How does a small helical protein hold on to a surface that is part grease and part charge? The site on holo-[acyl-carrier-protein] synthase from Streptomyces posed that problem, with valine, leucine and isoleucine on its strands and an arginine-rich helical region alongside.

The target sequence: MSAPEALTAPPAELPAPGAAARVPGPAPGLGVDIVQVTRLRAAVLRRGDALAERLLTPEERELCRGRSGRHRLQCLAGRVAAKEAVRKTLGAHGEGLGWQDVEVRRGAHGEPVPHLSARAERALRQAGFTRLRLSISHEPDVAVAVATAD

The starting minibinder, 64 residues long: DDDDDEQDRFLMKVIRRIIKAALKVIIEIGSEELLRRLINILRNMLRKRRPVPDNYSSFDDFIN

Predicted starting complex, target first:
């Protein structure tokens, strides 16, 4: 399978090729997601560093590497939540985007800044949007992400 | 019941964090439509007593 394998579907195993295109209502322009840190920790313990390599781009892994253990998990959790929140803003147009198609960088003030692959940029425009905004909020046990597109 | 109380506390924590994160991005836009969609998401979470939005992520499928 190509990276990422978050969706784990080769094209031939996905819903009928025209299904997503034939059902696209207006894209919501809002996505909300959460990641429970304890569930993520359990998955990391079971699957090791390979899990982070599938979920994060190399740049994201470097950003999270400089943190201690629990803060590293929070960094990972926040980025996973953010990637899902961004995908949800696009509705049907976000189907098929993988974990590597959305990269969450750090802005000048420490804020999360979404960076999209060429494929995700096309999905954004096809959904009728030109801009994404992203916010991540943390607790020790949960990361929350909200994304908007306009 | 103690388990119900803890679930309610966690649900409210998640909702507060969603609101906090959402205010940072929705206020800049000033969109009544996005605000309305957010309120519907939160209302559904409260009504169902679920600390996750509807259409929960493929992350759960991925880590299984």
């Amino acid at each position: 399978m190509s990276a990422p394998e978050a969706l784990t579907a080769p094209p031939a195993e996905l819903p009928a090729p025209g299904a997503a295109a034939r059902v696209p209502g207006p894209a919501p322009g809002l996505g909300v997601d959460i990641v429970q840190v304890t569930r993520l920790r359990a998955a990391v313990l079971r699957r090791g560093d390979a899990l982070a390599e599938r979920l994060l781009t190399p740049e994201e892994r470097e950003l999270c590497r400089g943190r201690s253990g629990r803060h590293r998990l929070q960094c990972l959790a926040g980025r996973v939540a953010a990637k899902e929140a961004v995908r949800k803003t696009l509705g049907a147009h976000g189907e098929g985007l993988g974990w590597q198609d959305v990269e969450v960088r750090r802005g000048a003030h420490g804020e999360p800044v979404p960076h999209l692959s060429a494929r995700a940029e096309r999905a954004l425009r096809q959904a009728g949007f030109t801009r994404l905004r992203l916010s991540i909020s943390h607790e020790p046990d949960v990361a929350v992400a909200v994304a908007t597109a306009d | 019941d103690d388990d119900d109380d803890e679930q309610d506390r966690f649900l409210m924590k998640v909702i507060r964090r969603i609101i906090k994160a959402a205010l940072k991005v929705i206020i800049e836009i000033g969109s009544e439509e996005l605000l309305r969609r957010l309120i519907n998401i939160l209302r559904n979470m409260l009504r169902k007593r679920r600390p996750v939005p509807d259409n929960y992520s493929s992350f759960d499928d991925f880590i299984n």

The binder laid its first two helices along the strands, while a loop led its third helix to the helical region. Each variant was made from the best design so far and compared with it. Every structure and every shift in binding came from computation, and none was checked by experiment.

## Glycine at 22

Ala22Gly was predicted to boost binding. Alanine in the binder's first helix had packed against target Val146. Glycine only grazed it, and binder Ala21 lost a backbone hydrogen bond to target Ser135. The contacts did not explain the gain, though removing a methyl group might have let the helix settle more comfortably. Gly22 was carried forward.

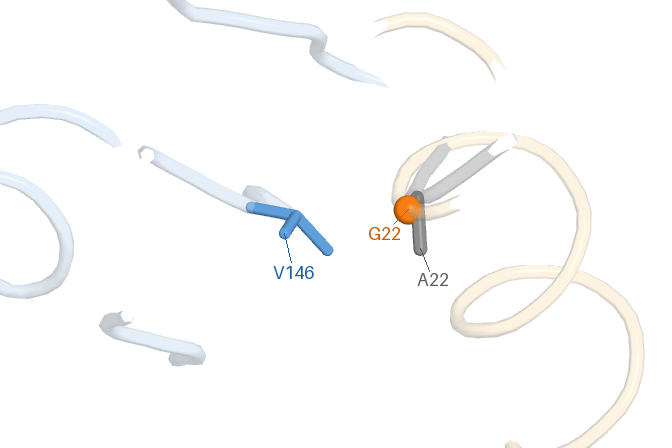
Ala22Gly beside target Val146, with the old side chain gray, the new one orange and target residues blue. Each close-up shows one of several predicted models, with close polar atoms joined by dashes; only those that persist from model to model count as bonds in the text.

## An aromatic ring in the loop

Val52Phe left predicted binding essentially unchanged. Valine had brushed target Ile34 and Gln36, the larger ring packed against both, and binder Ala21 regained its hydrogen bond. The extra contact brought no evident advantage, so Val52 stayed.

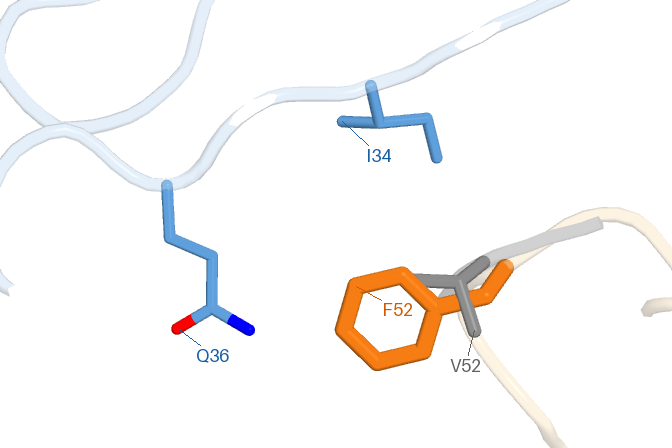
Val52Phe with target Ile34 and Gln36.

## A shorter side chain at 26

The predicted effect of Ile26Val was negative, and it was dropped. Both side chains in the first helix made only glancing contact with target Leu30 and Thr148, while binder Phe62 gained packing on target Trp99. With no interface loss to blame, the missing carbon may have mattered inside the binder.

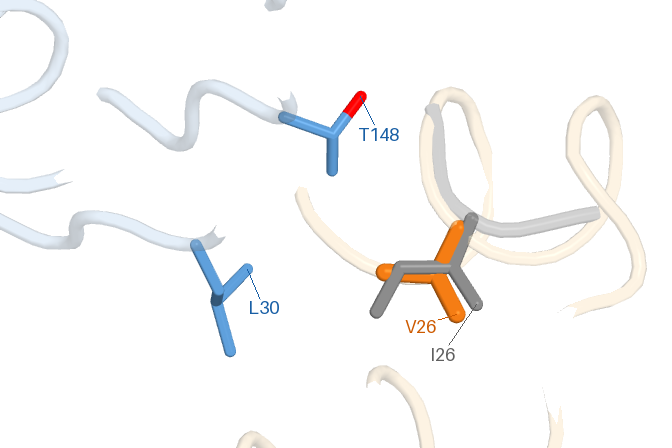
Ile26Val near target Leu30 and Thr148.

## Leucine at 63

Ile63Leu made no appreciable difference to computed binding. This third-helix side chain moved from target Ala43 to Arg39, and binder Val14 picked up target Val142. The backbone hydrogen bond to target Arg46 survived. Ile63 remained.

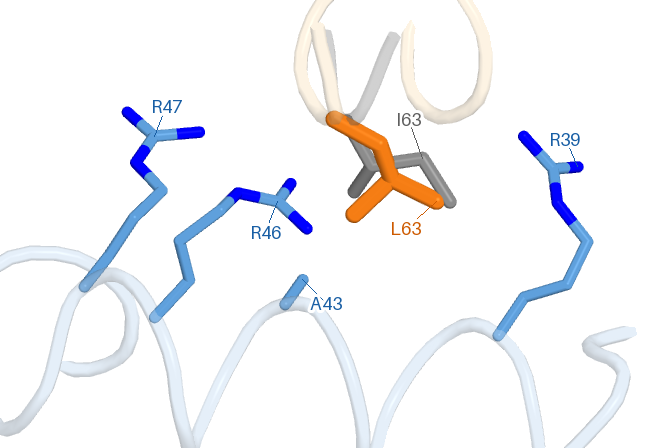
Ile63Leu among target Arg39, Ala43, Arg46 and Arg47.

## A mutation in each helix

Together, Ile29Thr, Arg37Gln and Phe62Ile were predicted to strengthen binding. Thr29 kept target Arg133 but let go of Thr148 and Asp150. Where Arg37 had simply rested on target Pro28, Gln37 hydrogen-bonded to its backbone and also packed on Leu30. Ile62 traded target Leu51 and Arg54 for Trp99, keeping Leu55 and a backbone bond to Arg47. Binder Tyr56 also gained target Asp33.

The glutamine amide suited an exposed backbone carbonyl, but this variant could not assign credit to any one mutation. All three entered the best design so far.

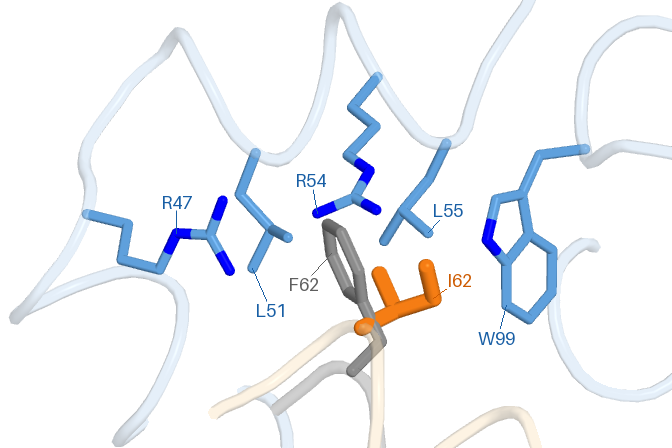
Phe62Ile with target Arg47, Leu51, Arg54, Leu55 and Trp99.

## Valine at 63

With Ile63Val, predicted binding held steady. Valine added packing on target Arg39 and Ala43 and preserved the bond to Arg46. Since that bond used the binder's backbone, it plausibly cared little about the side chain. The mutation was not kept.

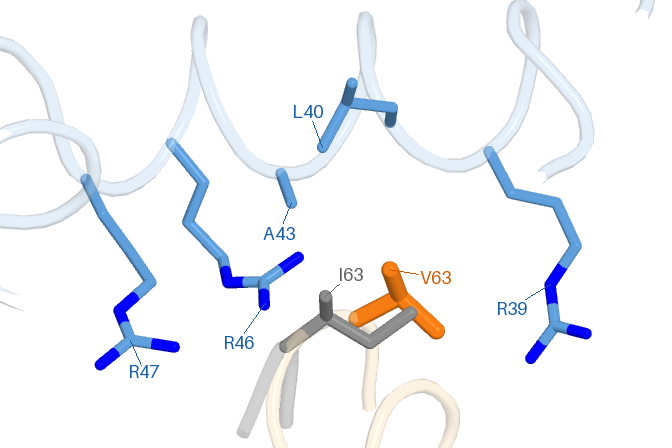
Ile63Val amid target Arg39, Leu40, Ala43, Arg46 and Arg47.

## Hydrophobic exchanges

The combination of Ile18Leu, Val52Phe and Ile62Phe was computed to be neutral and was set aside. Leu18 covered target Val32 and Val144 just as isoleucine had. Phe52 added target Gln36, while Phe62 exchanged target Trp99 for Leu51 and Arg54. These patches seemed to accept several nonpolar shapes, although opposing effects could have cancelled.

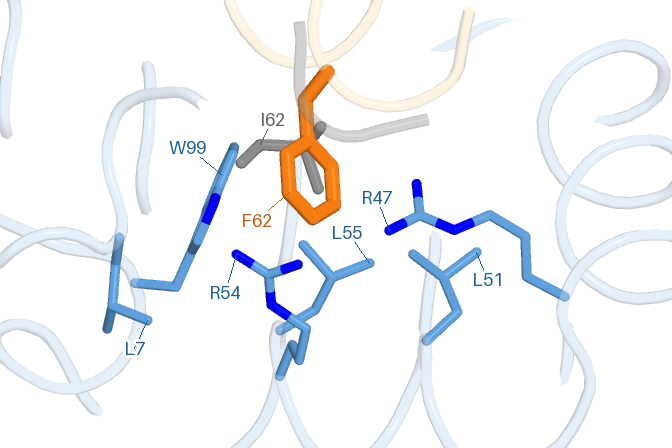
Ile62Phe with target Leu7, Arg47, Leu51, Arg54, Leu55 and Trp99.

## Valine at 37

Gln37Val was predicted to weaken binding. Valine in the second helix still met target Leu30, as binder Ile26 now did too, but it lost both the packing and the hydrogen bond at Pro28. A short, branched hydrocarbon was probably a poor match for that target loop, and it is also less at home in a helix. Gln37 stayed.

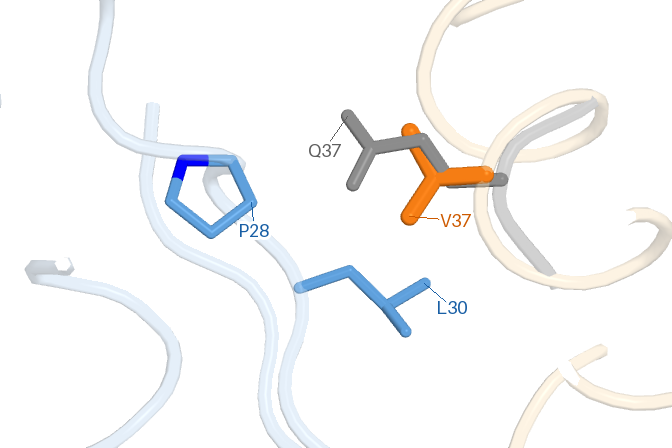
Gln37Val beside target Pro28 and Leu30.

## Valine at 29

Thr29Val had no clear predicted effect. Replacing a hydroxyl with a methyl preserved packing on target Arg133 and added Asp150. The hydroxyl therefore looked dispensable, but Thr29 was retained.

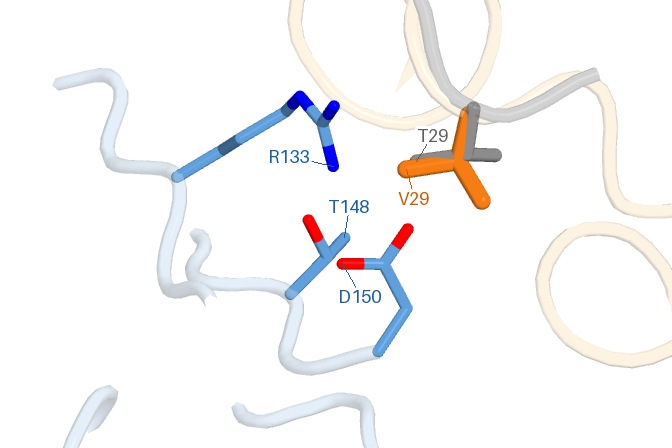
Thr29Val near target Arg133, Thr148 and Asp150.

## Charge and bulk along the strands

Gly22Arg, Leu38Phe and Ile41Glu together were predicted to diminish binding sharply. No reliable bound arrangement emerged, and the variant was discarded. Previously, Gly22 had sat by target Val146, Leu38 had skimmed Leu30 and Val32, and Ile41 had packed on Val32. Crowding, or charges forced against nonpolar surface, could have been responsible, but the mutations could not be separated.

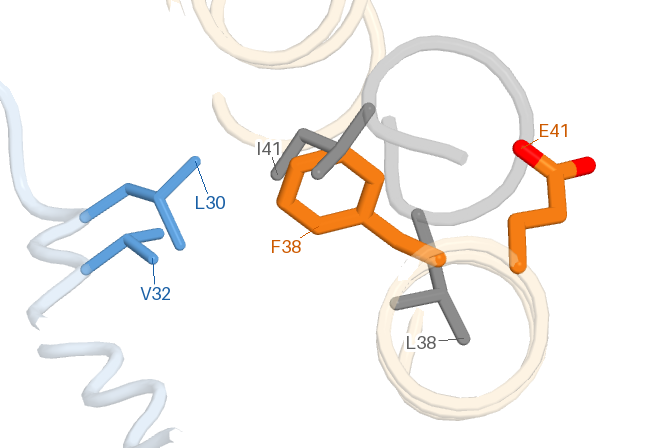
Leu38Phe and Ile41Glu with target Leu30 and Val32.

## The C-terminal residue

For Asn64Gln, the predicted effect was negligible. Asparagine had made a backbone hydrogen bond to target Arg46, whereas glutamine found no lasting partner. That bond at the chain's end apparently contributed little. Asn64 stayed.

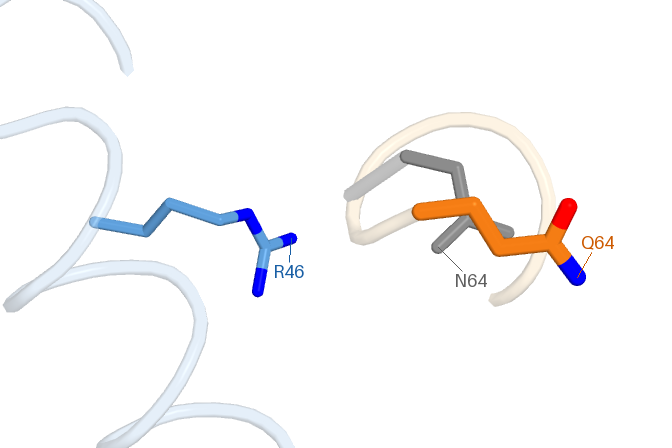
Asn64Gln beside target Arg46.

## Phenylalanine at 62

On its own, Ile62Phe neither raised nor lowered predicted binding appreciably, and was not adopted. The ring packed on target Arg47, Leu51, Arg54 and Leu55 but left Trp99, and binder Tyr56 lost target Asp33. This reversal suggested that the earlier triple mutation owed its predicted gain mainly to position 29, position 37 or both.

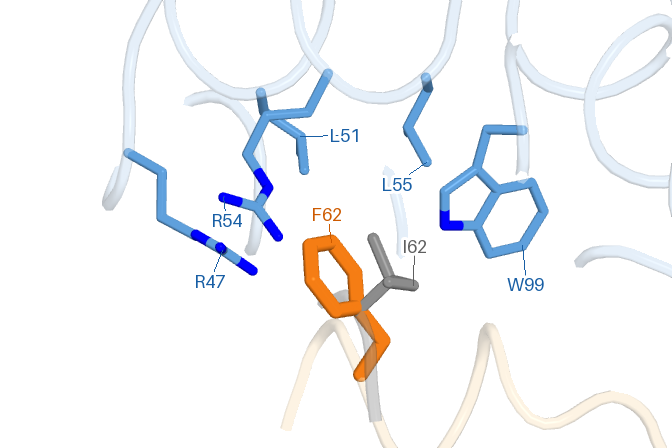
Ile62Phe among target Arg47, Leu51, Arg54, Leu55 and Trp99.

## Position 63 revisited

Ile63Leu, now in the newer background, was again computed to be neutral. Leucine reached target Leu40 and held the backbone bond to Arg46. Aliphatic side chains seemed interchangeable here, and Ile63 remained.

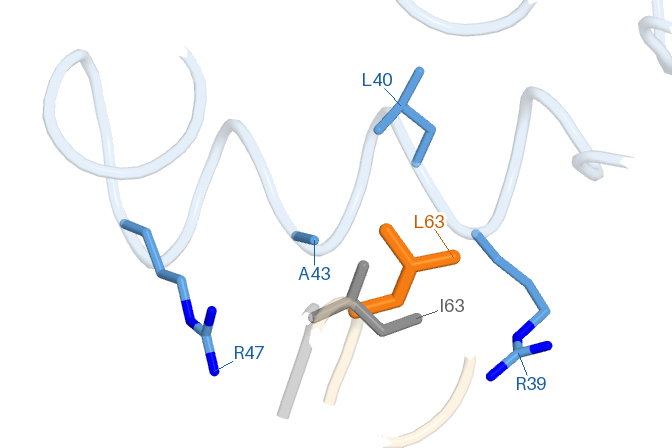
Ile63Leu with target Arg39, Leu40, Ala43 and Arg47.

## Valine at 38

Leu38Val was computed to be strongly unfavorable. Leucine had only skimmed target Leu30 and Val32, and valine actually packed on Leu30, so the contacts gave no explanation. Leucine may have supported the binder's own core, holding the second helix in position. It was kept.

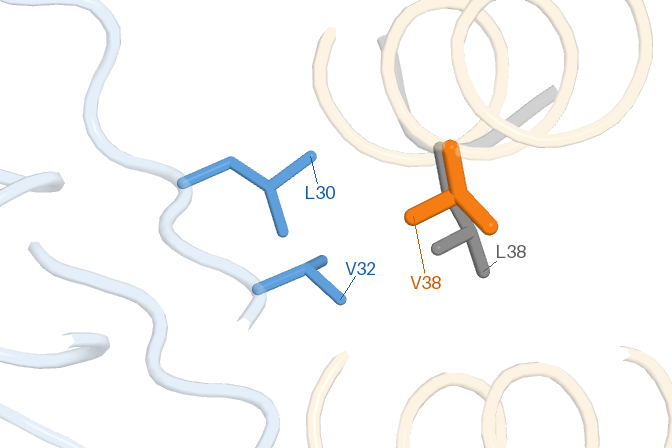
Leu38Val near target Leu30 and Val32.

## Polar and aromatic substitutions

For Thr29Arg, Leu34Asn and Ser58Tyr together, the predicted effect was negative. Arg29 still packed on target Arg133 but brought positive charge close to Arg131. Asn34 loosened the packing that leucine had made on target Gly29 and Thr148. Tyr58 replaced serine's side-chain bond to target Glu84 with a backbone one, packed on Arg87 and Trp99, and bonded to the Glu95 backbone. In the binder's loop, Asn55 lost its bond to target Lys88.

Repulsion and lost nonpolar packing might have outweighed the new contacts, though no single cause was isolated. None of the mutations was carried forward.

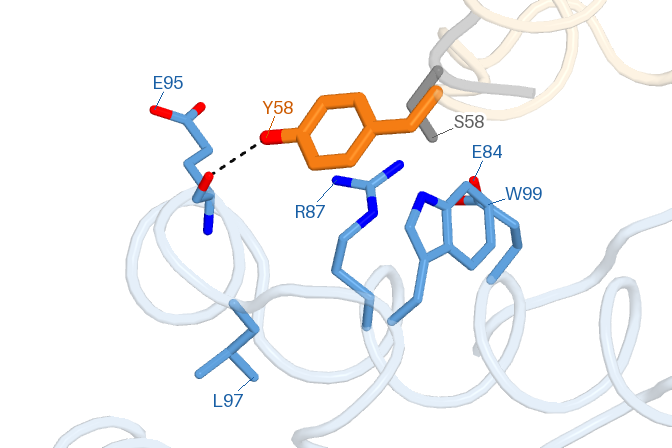
Ser58Tyr with target Glu84, Arg87, Glu95, Leu97 and Trp99.

## Moving the aromatic rings

Phe10Leu, Val25Trp and Ile63Tyr in combination were predicted to weaken binding severely, leaving no trustworthy model of the complex. Phe10 had covered target Gln36 and Val142, and Ile63 had bonded to Arg46. Val25 had nestled among target Arg133, Leu134, Ser135, Val146 and Thr148. Tryptophan may have been too large for that space, but the other mutations could have contributed. The variant was dropped.

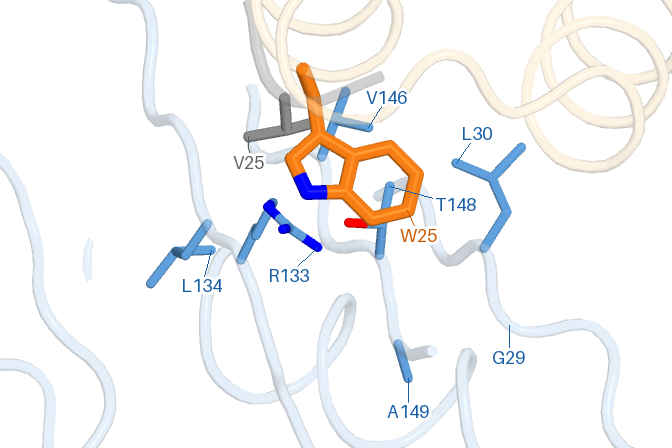
Val25Trp, laid onto the earlier design's pose, with target Gly29, Leu30, Arg133, Leu134, Val146, Thr148 and Ala149.

## Changing the polar network

Arg17Gly, Gln37Glu and Asn55Val jointly left predicted binding about where it was. Gly17 gave up arginine's hydrogen bond to target Ser137 and salt bridge to Glu139, but binder Arg16 and Lys20 now paired with Glu139. Binder Lys13 lost its bridge to target Asp141. Glu37 made no bond to target Pro28, while Val55 left Lys88 to pack on Val32 and Ile34, with a backbone bond to the latter.

The new contacts may have offset the losses, or the lost bonds may have mattered little. The best design so far stood.

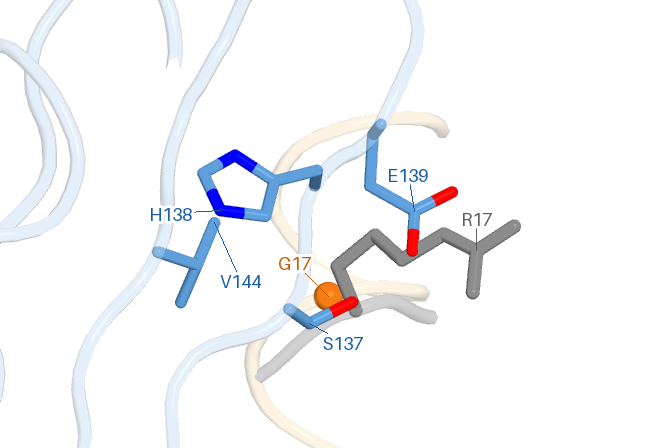
Arg17Gly with target Ser137, His138, Glu139 and Val144.

## Arginine at 13

The predicted effect of Lys13Arg was minimal. Both first-helix side chains packed on target Glu139 and formed a salt bridge with Asp141, so either positive group appeared to serve. Lys13 stayed.

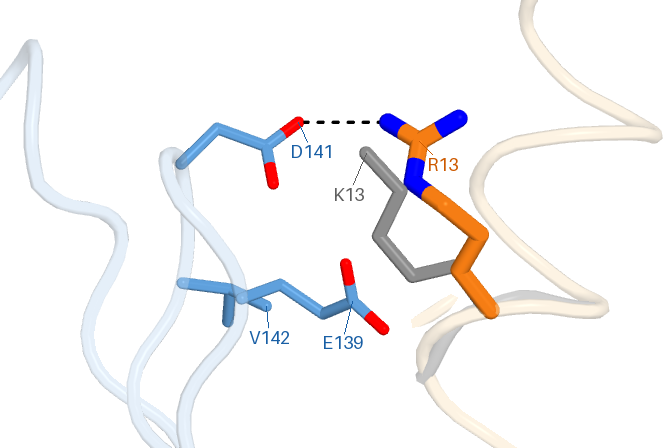
Lys13Arg beside target Glu139, Asp141 and Val142.

## What this target wanted

The overall best design carried Ala22Gly, Ile29Thr, Arg37Gln and Phe62Ile. It was predicted to bind more strongly than the start, with a confidently modelled interface.

Its sequence: DDDDDEQDRFLMKVIRRIIKAGLKVIIETGSEELLRQLINILRNMLRKRRPVPDNYSSFDDIIN

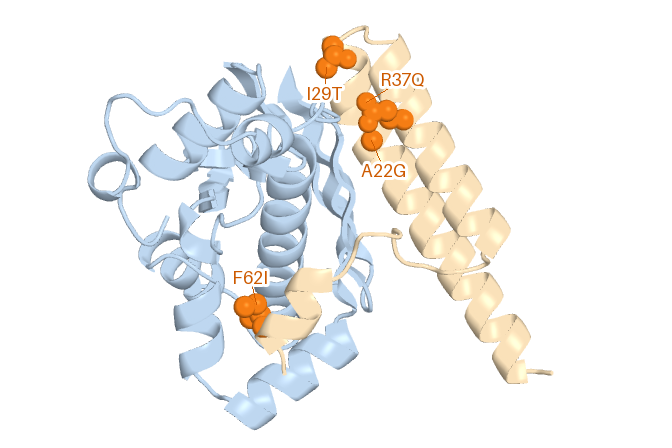
The final complex, with the target pale blue, the binder pale orange and side chains that differ from the start as orange spheres.

The predictions favored a nonpolar face against the target's strands, carried by binder Phe10, Ile18, Ala21, Val25, Leu34 and Ile41, with glycine preferred to alanine at 22. Complementary charges bordered it: binder Lys13 and Arg17 faced target Asp141 and Glu139, and binder Glu28 faced target Arg133. Glutamine suited position 37, and threonine or valine suited 29.

In the loop and third helix, binder Tyr56 bonded to the backbone of target Ile34, Ser58 to Glu84, and Asp60 paired with Arg39, while Phe59 covered target Val35 and Leu40. Binder positions 52, 62 and 63 accepted several hydrophobic side chains, without any predicted reward for extra contact.

Above all, the predictions argued against shortening binder Leu38, and also against valine at 26 or 37. More tentatively, because these mutations came in groups, they discouraged bulk at 22 and 25, polar residues at 34 and 41, and positive charge at 29.